The site on this DUF6036 domain-containing protein from Acidobacteriota poses a mixed chemical problem. A strand edge offers backbone groups that need hydrogen-bond partners, aromatic side chains beside it need cover from water, and charges of both signs line the rim.

Target sequence: MTKDFADFLGALNNEGAAYVVIGGMAVVFHIPYRTTRDIDVLIEPTLENARSVRRAVERWGGFEPEFTEAEFIAGDILSFGGLLRVEIHSRVPGATWEDLASRRVPGTFQGVPTSFASLEDLIAMKEASGRREKDLPDLKRLRRLKEKLAH

Starting minibinder, 65 residues: RPYSENGPLISFPYRVDGRRYRVHLMFSKRVKTEAAALRAAERYVSDDPERLAAARRAVRRYFAQ

Here is the predicted structure of the unmutated complex.
Amino acid sequence: MTKDFADFLGALNNEGAAYVVIGGMAVVFHIPYRTTRDIDVLIEPTLENARSVRRAVERWGGFEPEFTEAEFIAGDILSFGGLLRVEIHSRVPGATWEDLASRRVPGTFQGVPTSFASLEDLIAMKEASGRREKDLPDLKRLRRLKEKLAH
Amino acid sequence: RPYSENGPLISFPYRVDGRRYRVHLMFSKRVKTEAAALRAAERYVSDDPERLAAARRAVRRYFAQ
């Protein structure tokens, strides 16, 4: 069955999950200079939201996750898929759920409505992560864009 | 362990740079043997040698039963 990123985001929306797209997919939303094999989302870390997210993963993947609702928000990154992967975060370095949610940028992915992390929050997360070599191309471009927009 | 509607679902923990992952690999229904699953896992996570090593151990454990 289809396992692509658009179907995953659609499943989250259909279950009413609170989330923000982060990571590489959010970078390319702002600066479409590369591709990525994953989609990362940060979810609101409440049991009610974990329930919605768990149902979305079940519907999208065609399986019943062995993870409890509490495990979805325990801070481990939950990774599902194969060649194309979805990764679910309940916390991230450099920003809180409240930060990302308050500044999230509405957009679409392949026709599916969604929200992306802001430029400011992406920069903060990449600076806090400590992965300088891998993050350098993204970070330089994000900073350049931020400087351009400041005027 | 939940079975995907199409093929094996193989899960494992994985840890890198202080981050903790819980991974569910979802295989196509065409993946029926350990050898096929090992080849698929290599394609899925080829960009992360430590994740690949964990995936290979989990695949072997799954098919040993």

The structures and binding effects described here were computed, so they are plausible estimates rather than measurements.

At the start, the binder's second strand ran along the target's strand edge, with binder R20, R22, H24 and M26 making backbone hydrogen bonds to target I77, S79 and G81. Each mutant was compared with its parent, the best design up to that point, and a mutation was carried forward only where stated.

## Mutant 1: R20E

The binder with R20E was predicted to be a far weaker hit than the parent. On the second strand, R20 had formed a salt bridge with target D76 and paired with the backbone of target I77. The glutamate only grazed target R91, and the binder sat in a different pose. Placing an acid beside D76 probably destabilized the original arrangement.

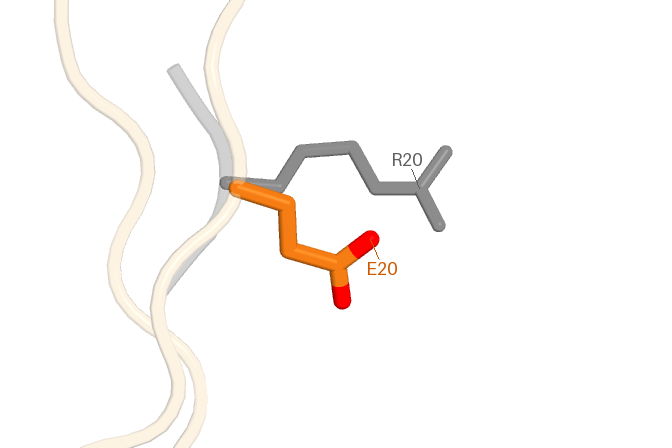
R20E with the old binder overlaid on the new pose, the old side chain gray and the new one orange; target residues, blue in close-ups, are too distant to appear here. In every panel, a dashed line is a polar contact in that particular model; the text follows the consensus of the predictions, so the two can differ.

## Mutant 2: V23A

Checked in silico, V23A looked like a downgrade. Valine and alanine at this second-strand position both just brushed target S79. Elsewhere, binder M26 lost its packing against target F80, while binder D17 gained a salt bridge to target R132. Valine favors a strand conformation more than alanine does, so the cost may have lain in the binder's own structure.

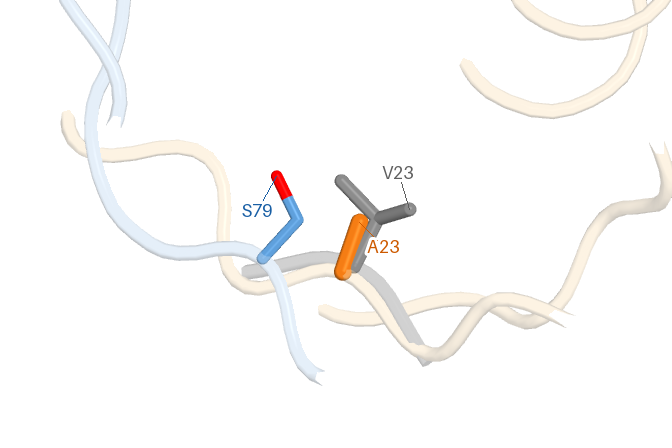
V23A beside target S79.

## Mutant 3: M26L

If tested, M26L was expected to come out level with the parent. The methionine had reached from the second strand across target W60, G61, F63, F80 and G81. Leucine lay against target K3 and F63 and kept the backbone bond to G81, suggesting that much of methionine's reach was dispensable.

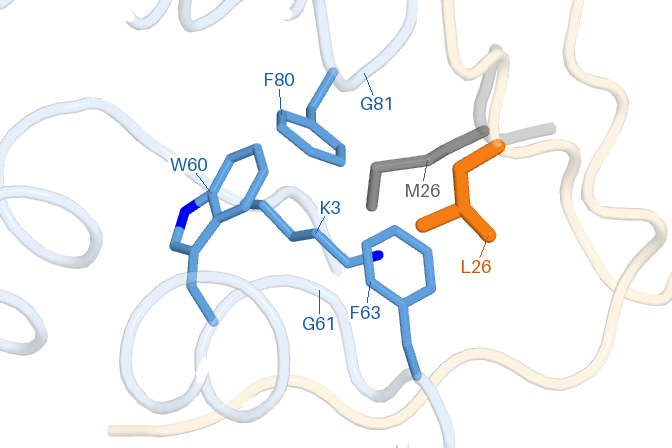
M26L with target K3, W60, G61, F63, F80 and G81.

## Mutant 4: M26G

With M26G swapped in, the modelled binder ended up weaker. Glycine preserved the backbone bond to target G81 but gave up all side-chain packing. Binder Y3 settled against target W60, F63 and F80, apparently without making up the loss.

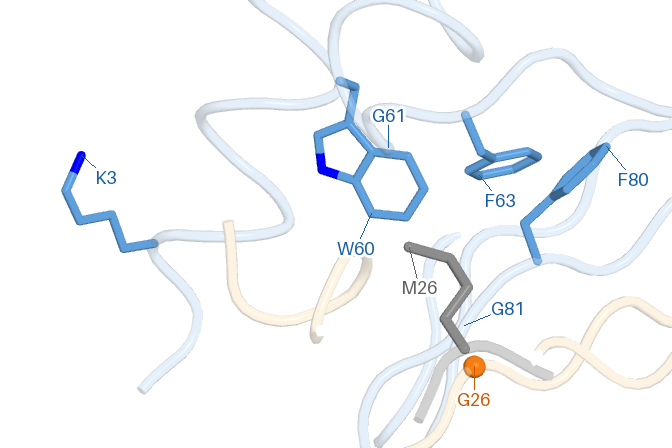
M26G with target K3, W60, G61, F63, F80 and G81.

## Mutant 5: M26T

Predicted affinity for the M26T variant stayed about the same. Threonine retained packing against target F63 and G81, along with the backbone bond, although binder H24 lost contact with target F67 and binder Y44 lost its hydrogen bond to target R85. Taken with leucine and glycine, this suggested that a modest side chain reaching F63 was enough.

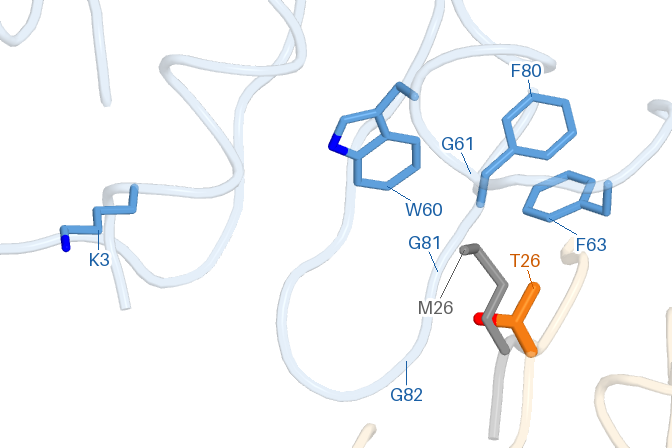
M26T with nearby target residues, including F63, F80 and G81.

## Mutant 6: L25Q

The binder with L25Q was computed to be a stronger hit than the parent. Leucine, on the second strand, had scarcely reached target G81, whereas glutamine hydrogen-bonded to the backbone of target G81 and G82. Glycines leave their backbone accessible, which plausibly suited the amide.

Binder D17 also gained a salt bridge to target R132, and binder H24 a hydrogen bond to the backbone of target E66, while binder M26 slipped off target F80. The L25Q mutant became the parent.

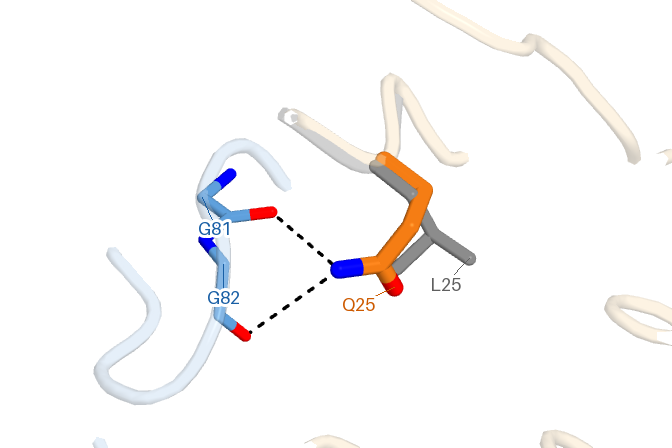
L25Q beside target G81 and G82.

## Mutant 7: H24G

In silico, H24G looked like a severe downgrade. This second-strand histidine had rested against target F63, E66, F67 and F80. Glycine lost that packing and the hydrogen bonds to target E66 and G81, keeping only the backbone bond to S79. Binder Q25 also let go of target G82. An unfilled aromatic patch and a more flexible strand probably both contributed.

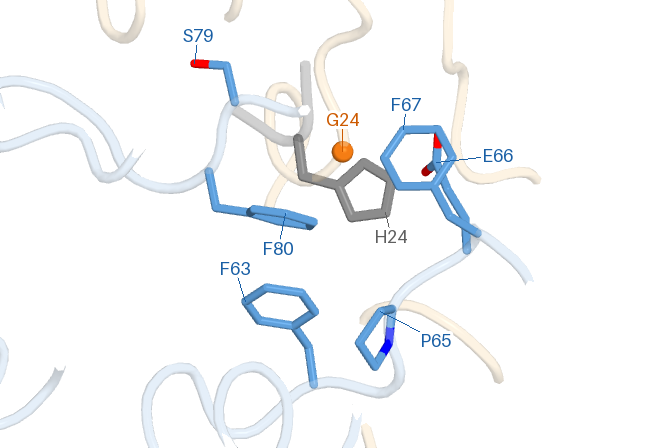
H24G with target F63, P65, E66, F67, S79 and F80.

## Mutant 8: E5R

Put to a test, E5R was expected to match the parent. The glutamate, in a binder loop, had no persistent target contact, and arginine merely skimmed target G62, so the charge reversal seemed to have little to act on.

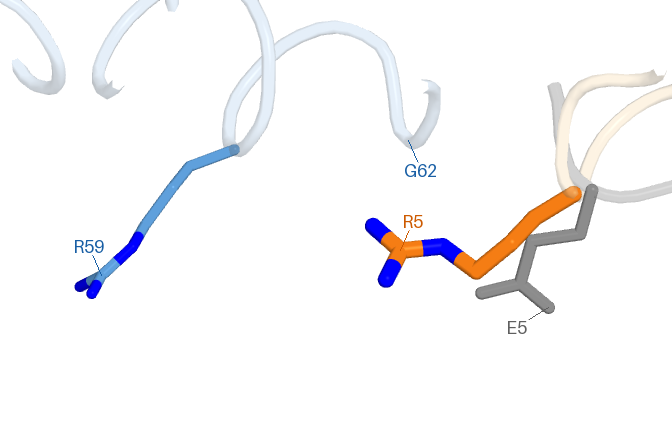
E5R near target R59 and G62.

## Mutant 9: K32R

Swapping in K32R left predicted binding much like the parent's. Neither side chain at this loop position engaged the target steadily. Binder Q25 lost its hydrogen bond to target G82 at no evident cost.

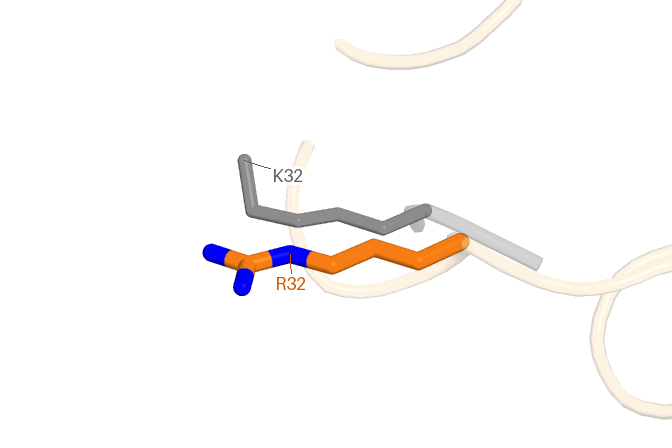
K32R, with no target residue near enough to draw.

## Mutant 10: H24M

Predicted affinity for the H24M variant went up. Methionine kept histidine's packing against target F63, E66, F67 and F80, added P65, and preserved the backbone pairing with S79 and G81. It gave up the hydrogen bond to the E66 backbone, so a flexible, nonpolar side chain seemed to suit this largely hydrophobic patch better than a polar ring. H24M joined L25Q in the parent.

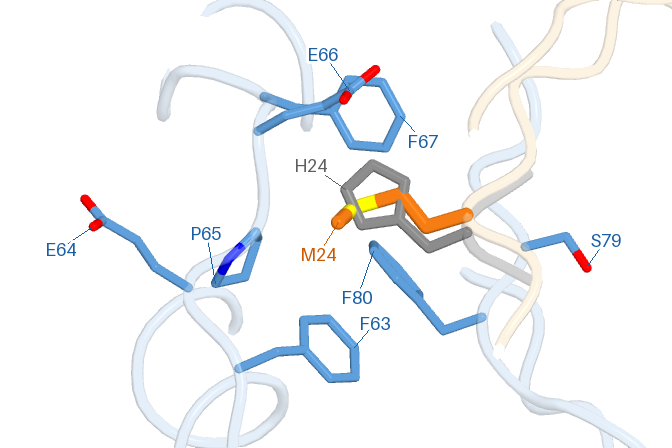
H24M with target F63, E64, P65, E66, F67, S79 and F80.

## Mutant 11: E5R

The binder with E5R, now built on H24M/L25Q, was predicted to be a hit comparable to its parent. As before, a loop glutamate with no lasting partner became an arginine that only brushed target G62.

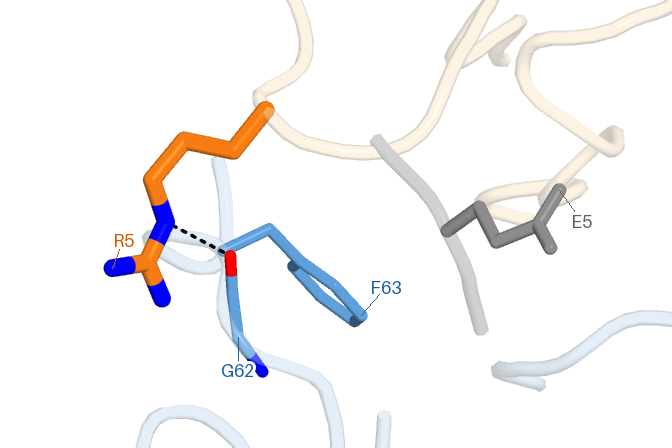
E5R near target G62 and F63, with the old binder overlaid on the new pose.

## Mutant 12: S11P

Checked computationally, S11P looked like a wash. On the binder's first strand, serine had hydrogen-bonded to target E66, and proline leaned against that residue instead. Proline often disrupts strands, but here the exchange appeared to be tolerated.

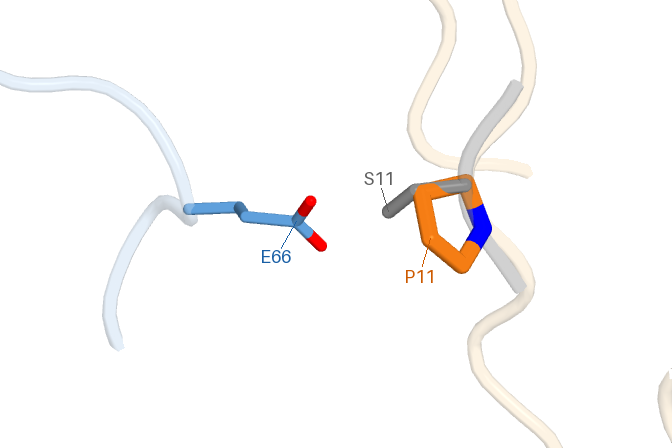
S11P beside target E66.

## Mutant 13: P2Q

If tested, P2Q was predicted to finish even with the parent. The proline, in the binder's N-terminal loop, had made only glancing contact with target W60, and glutamine found no regular partner. There was apparently little to lose.

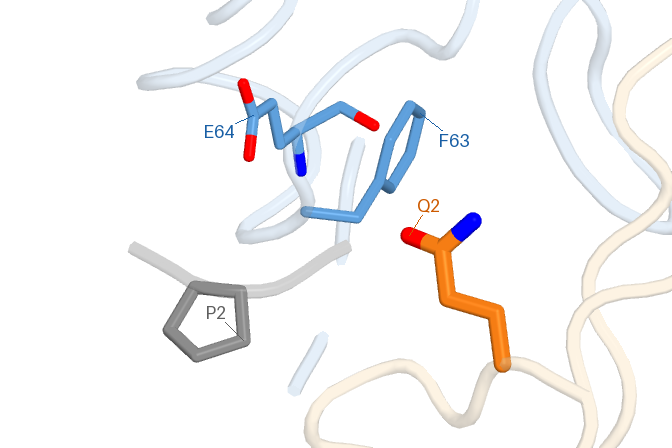
P2Q near target F63 and E64, with the old binder overlaid on the new pose.

## Mutant 14: D47Q

With D47Q swapped in, the design was modelled as binding about as well as the parent. The aspartate, in a binder loop, had formed salt bridges with target R37 and R85, whereas glutamine held no stable contact. Such ion pairs may barely repay the cost of shedding water.

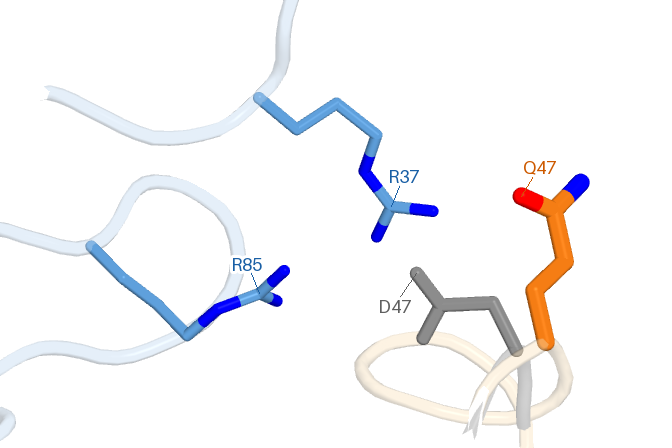
D47Q with target R37 and R85.

## Mutant 15: D47G

Predicted affinity for the D47G variant was essentially unchanged. Removing the side chain likewise abolished the bridges to target R37 and R85, strengthening the inference that they added little net benefit.

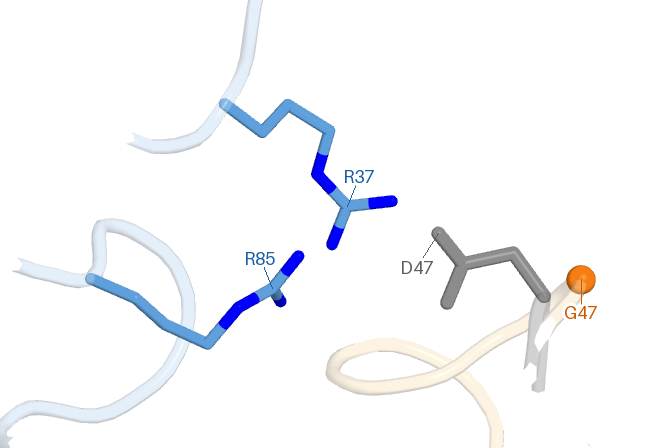
D47G with target R37 and R85.

## Mutant 16: M26Y

The binder with M26Y was predicted to be a much weaker hit than the parent. Like methionine, tyrosine touched target F63 and G81, but the backbone bond to G81 disappeared. Binder L9 came off target F63 and binder Y44 off target L83, and new hydrogen bonds from binder R19 to target H89 and R91 did not compensate. The bulky ring probably pried this end of the strand pairing apart.

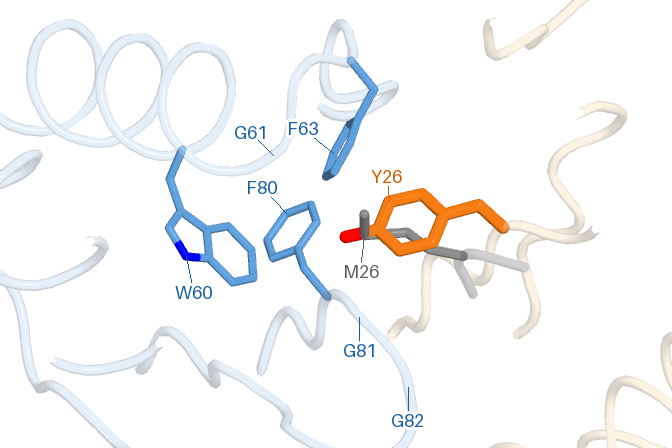
M26Y with target W60, G61, F63, F80, G81 and G82.

## Mutant 17: D47E

In silico, D47E looked like an even trade. The longer acid kept the salt bridge to target R85 and lost that to R37, consistent with this loop position's tolerance of glutamine and glycine.

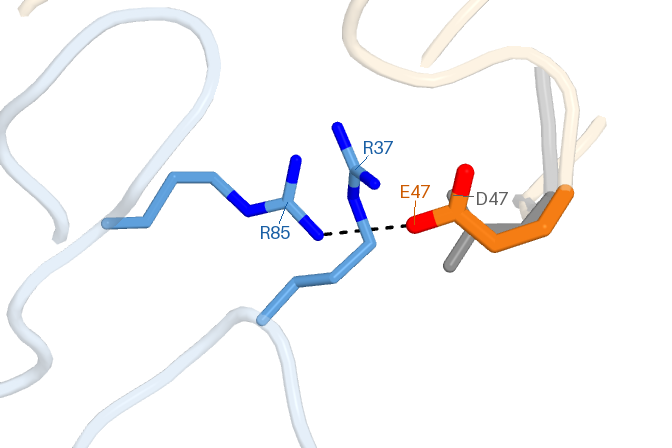
D47E with target R37 and R85.

## What the target wants

The best design was H24M/L25Q, which was predicted to bind far better than the start and had a confidently modelled interface.

Final sequence: RPYSENGPLISFPYRVDGRRYRVMQMFSKRVKTEAAALRAAERYVSDDPERLAAARRAVRRYFAQ

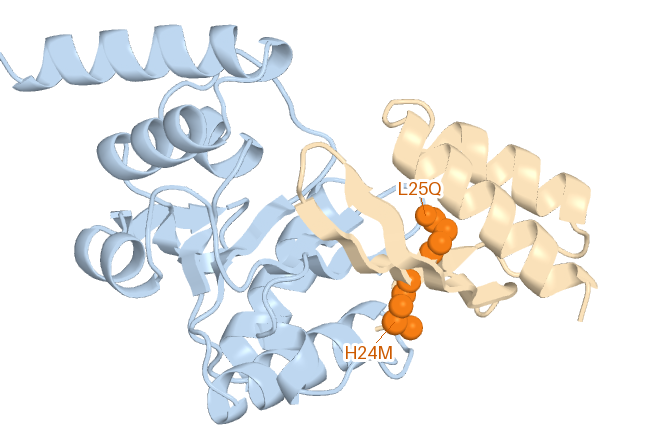
The final complex, with the target pale blue, the binder pale orange and the H24M/L25Q side chains as orange spheres.

The predictions favored a binder strand paired with the backbone of target I77, S79 and G81. Along it, binder position 24 did best with a flexible, nonpolar methionine against target F63, P65, F67 and F80, and position 25 with a glutamine able to hydrogen-bond to the target backbone around G81. Binder position 26 needed a moderate side chain, such as methionine, leucine or threonine, that reached target F63 while preserving the pairing. Arginine was preferred to glutamate at binder position 20, near target D76, and valine to alanine at 23. Binder R22, bridged to target E71, and binder Y44, against target L83, also lay in the interface but were never varied.

Binder positions 2, 5, 11, 32 and 47 were indifferent to the mutations tried. The predictions argued against trimming the side chains at binder positions 23 and 26 to alanine and glycine, respectively, and most strongly against an acid at 20, a glycine at 24 or a bulky tyrosine at 26.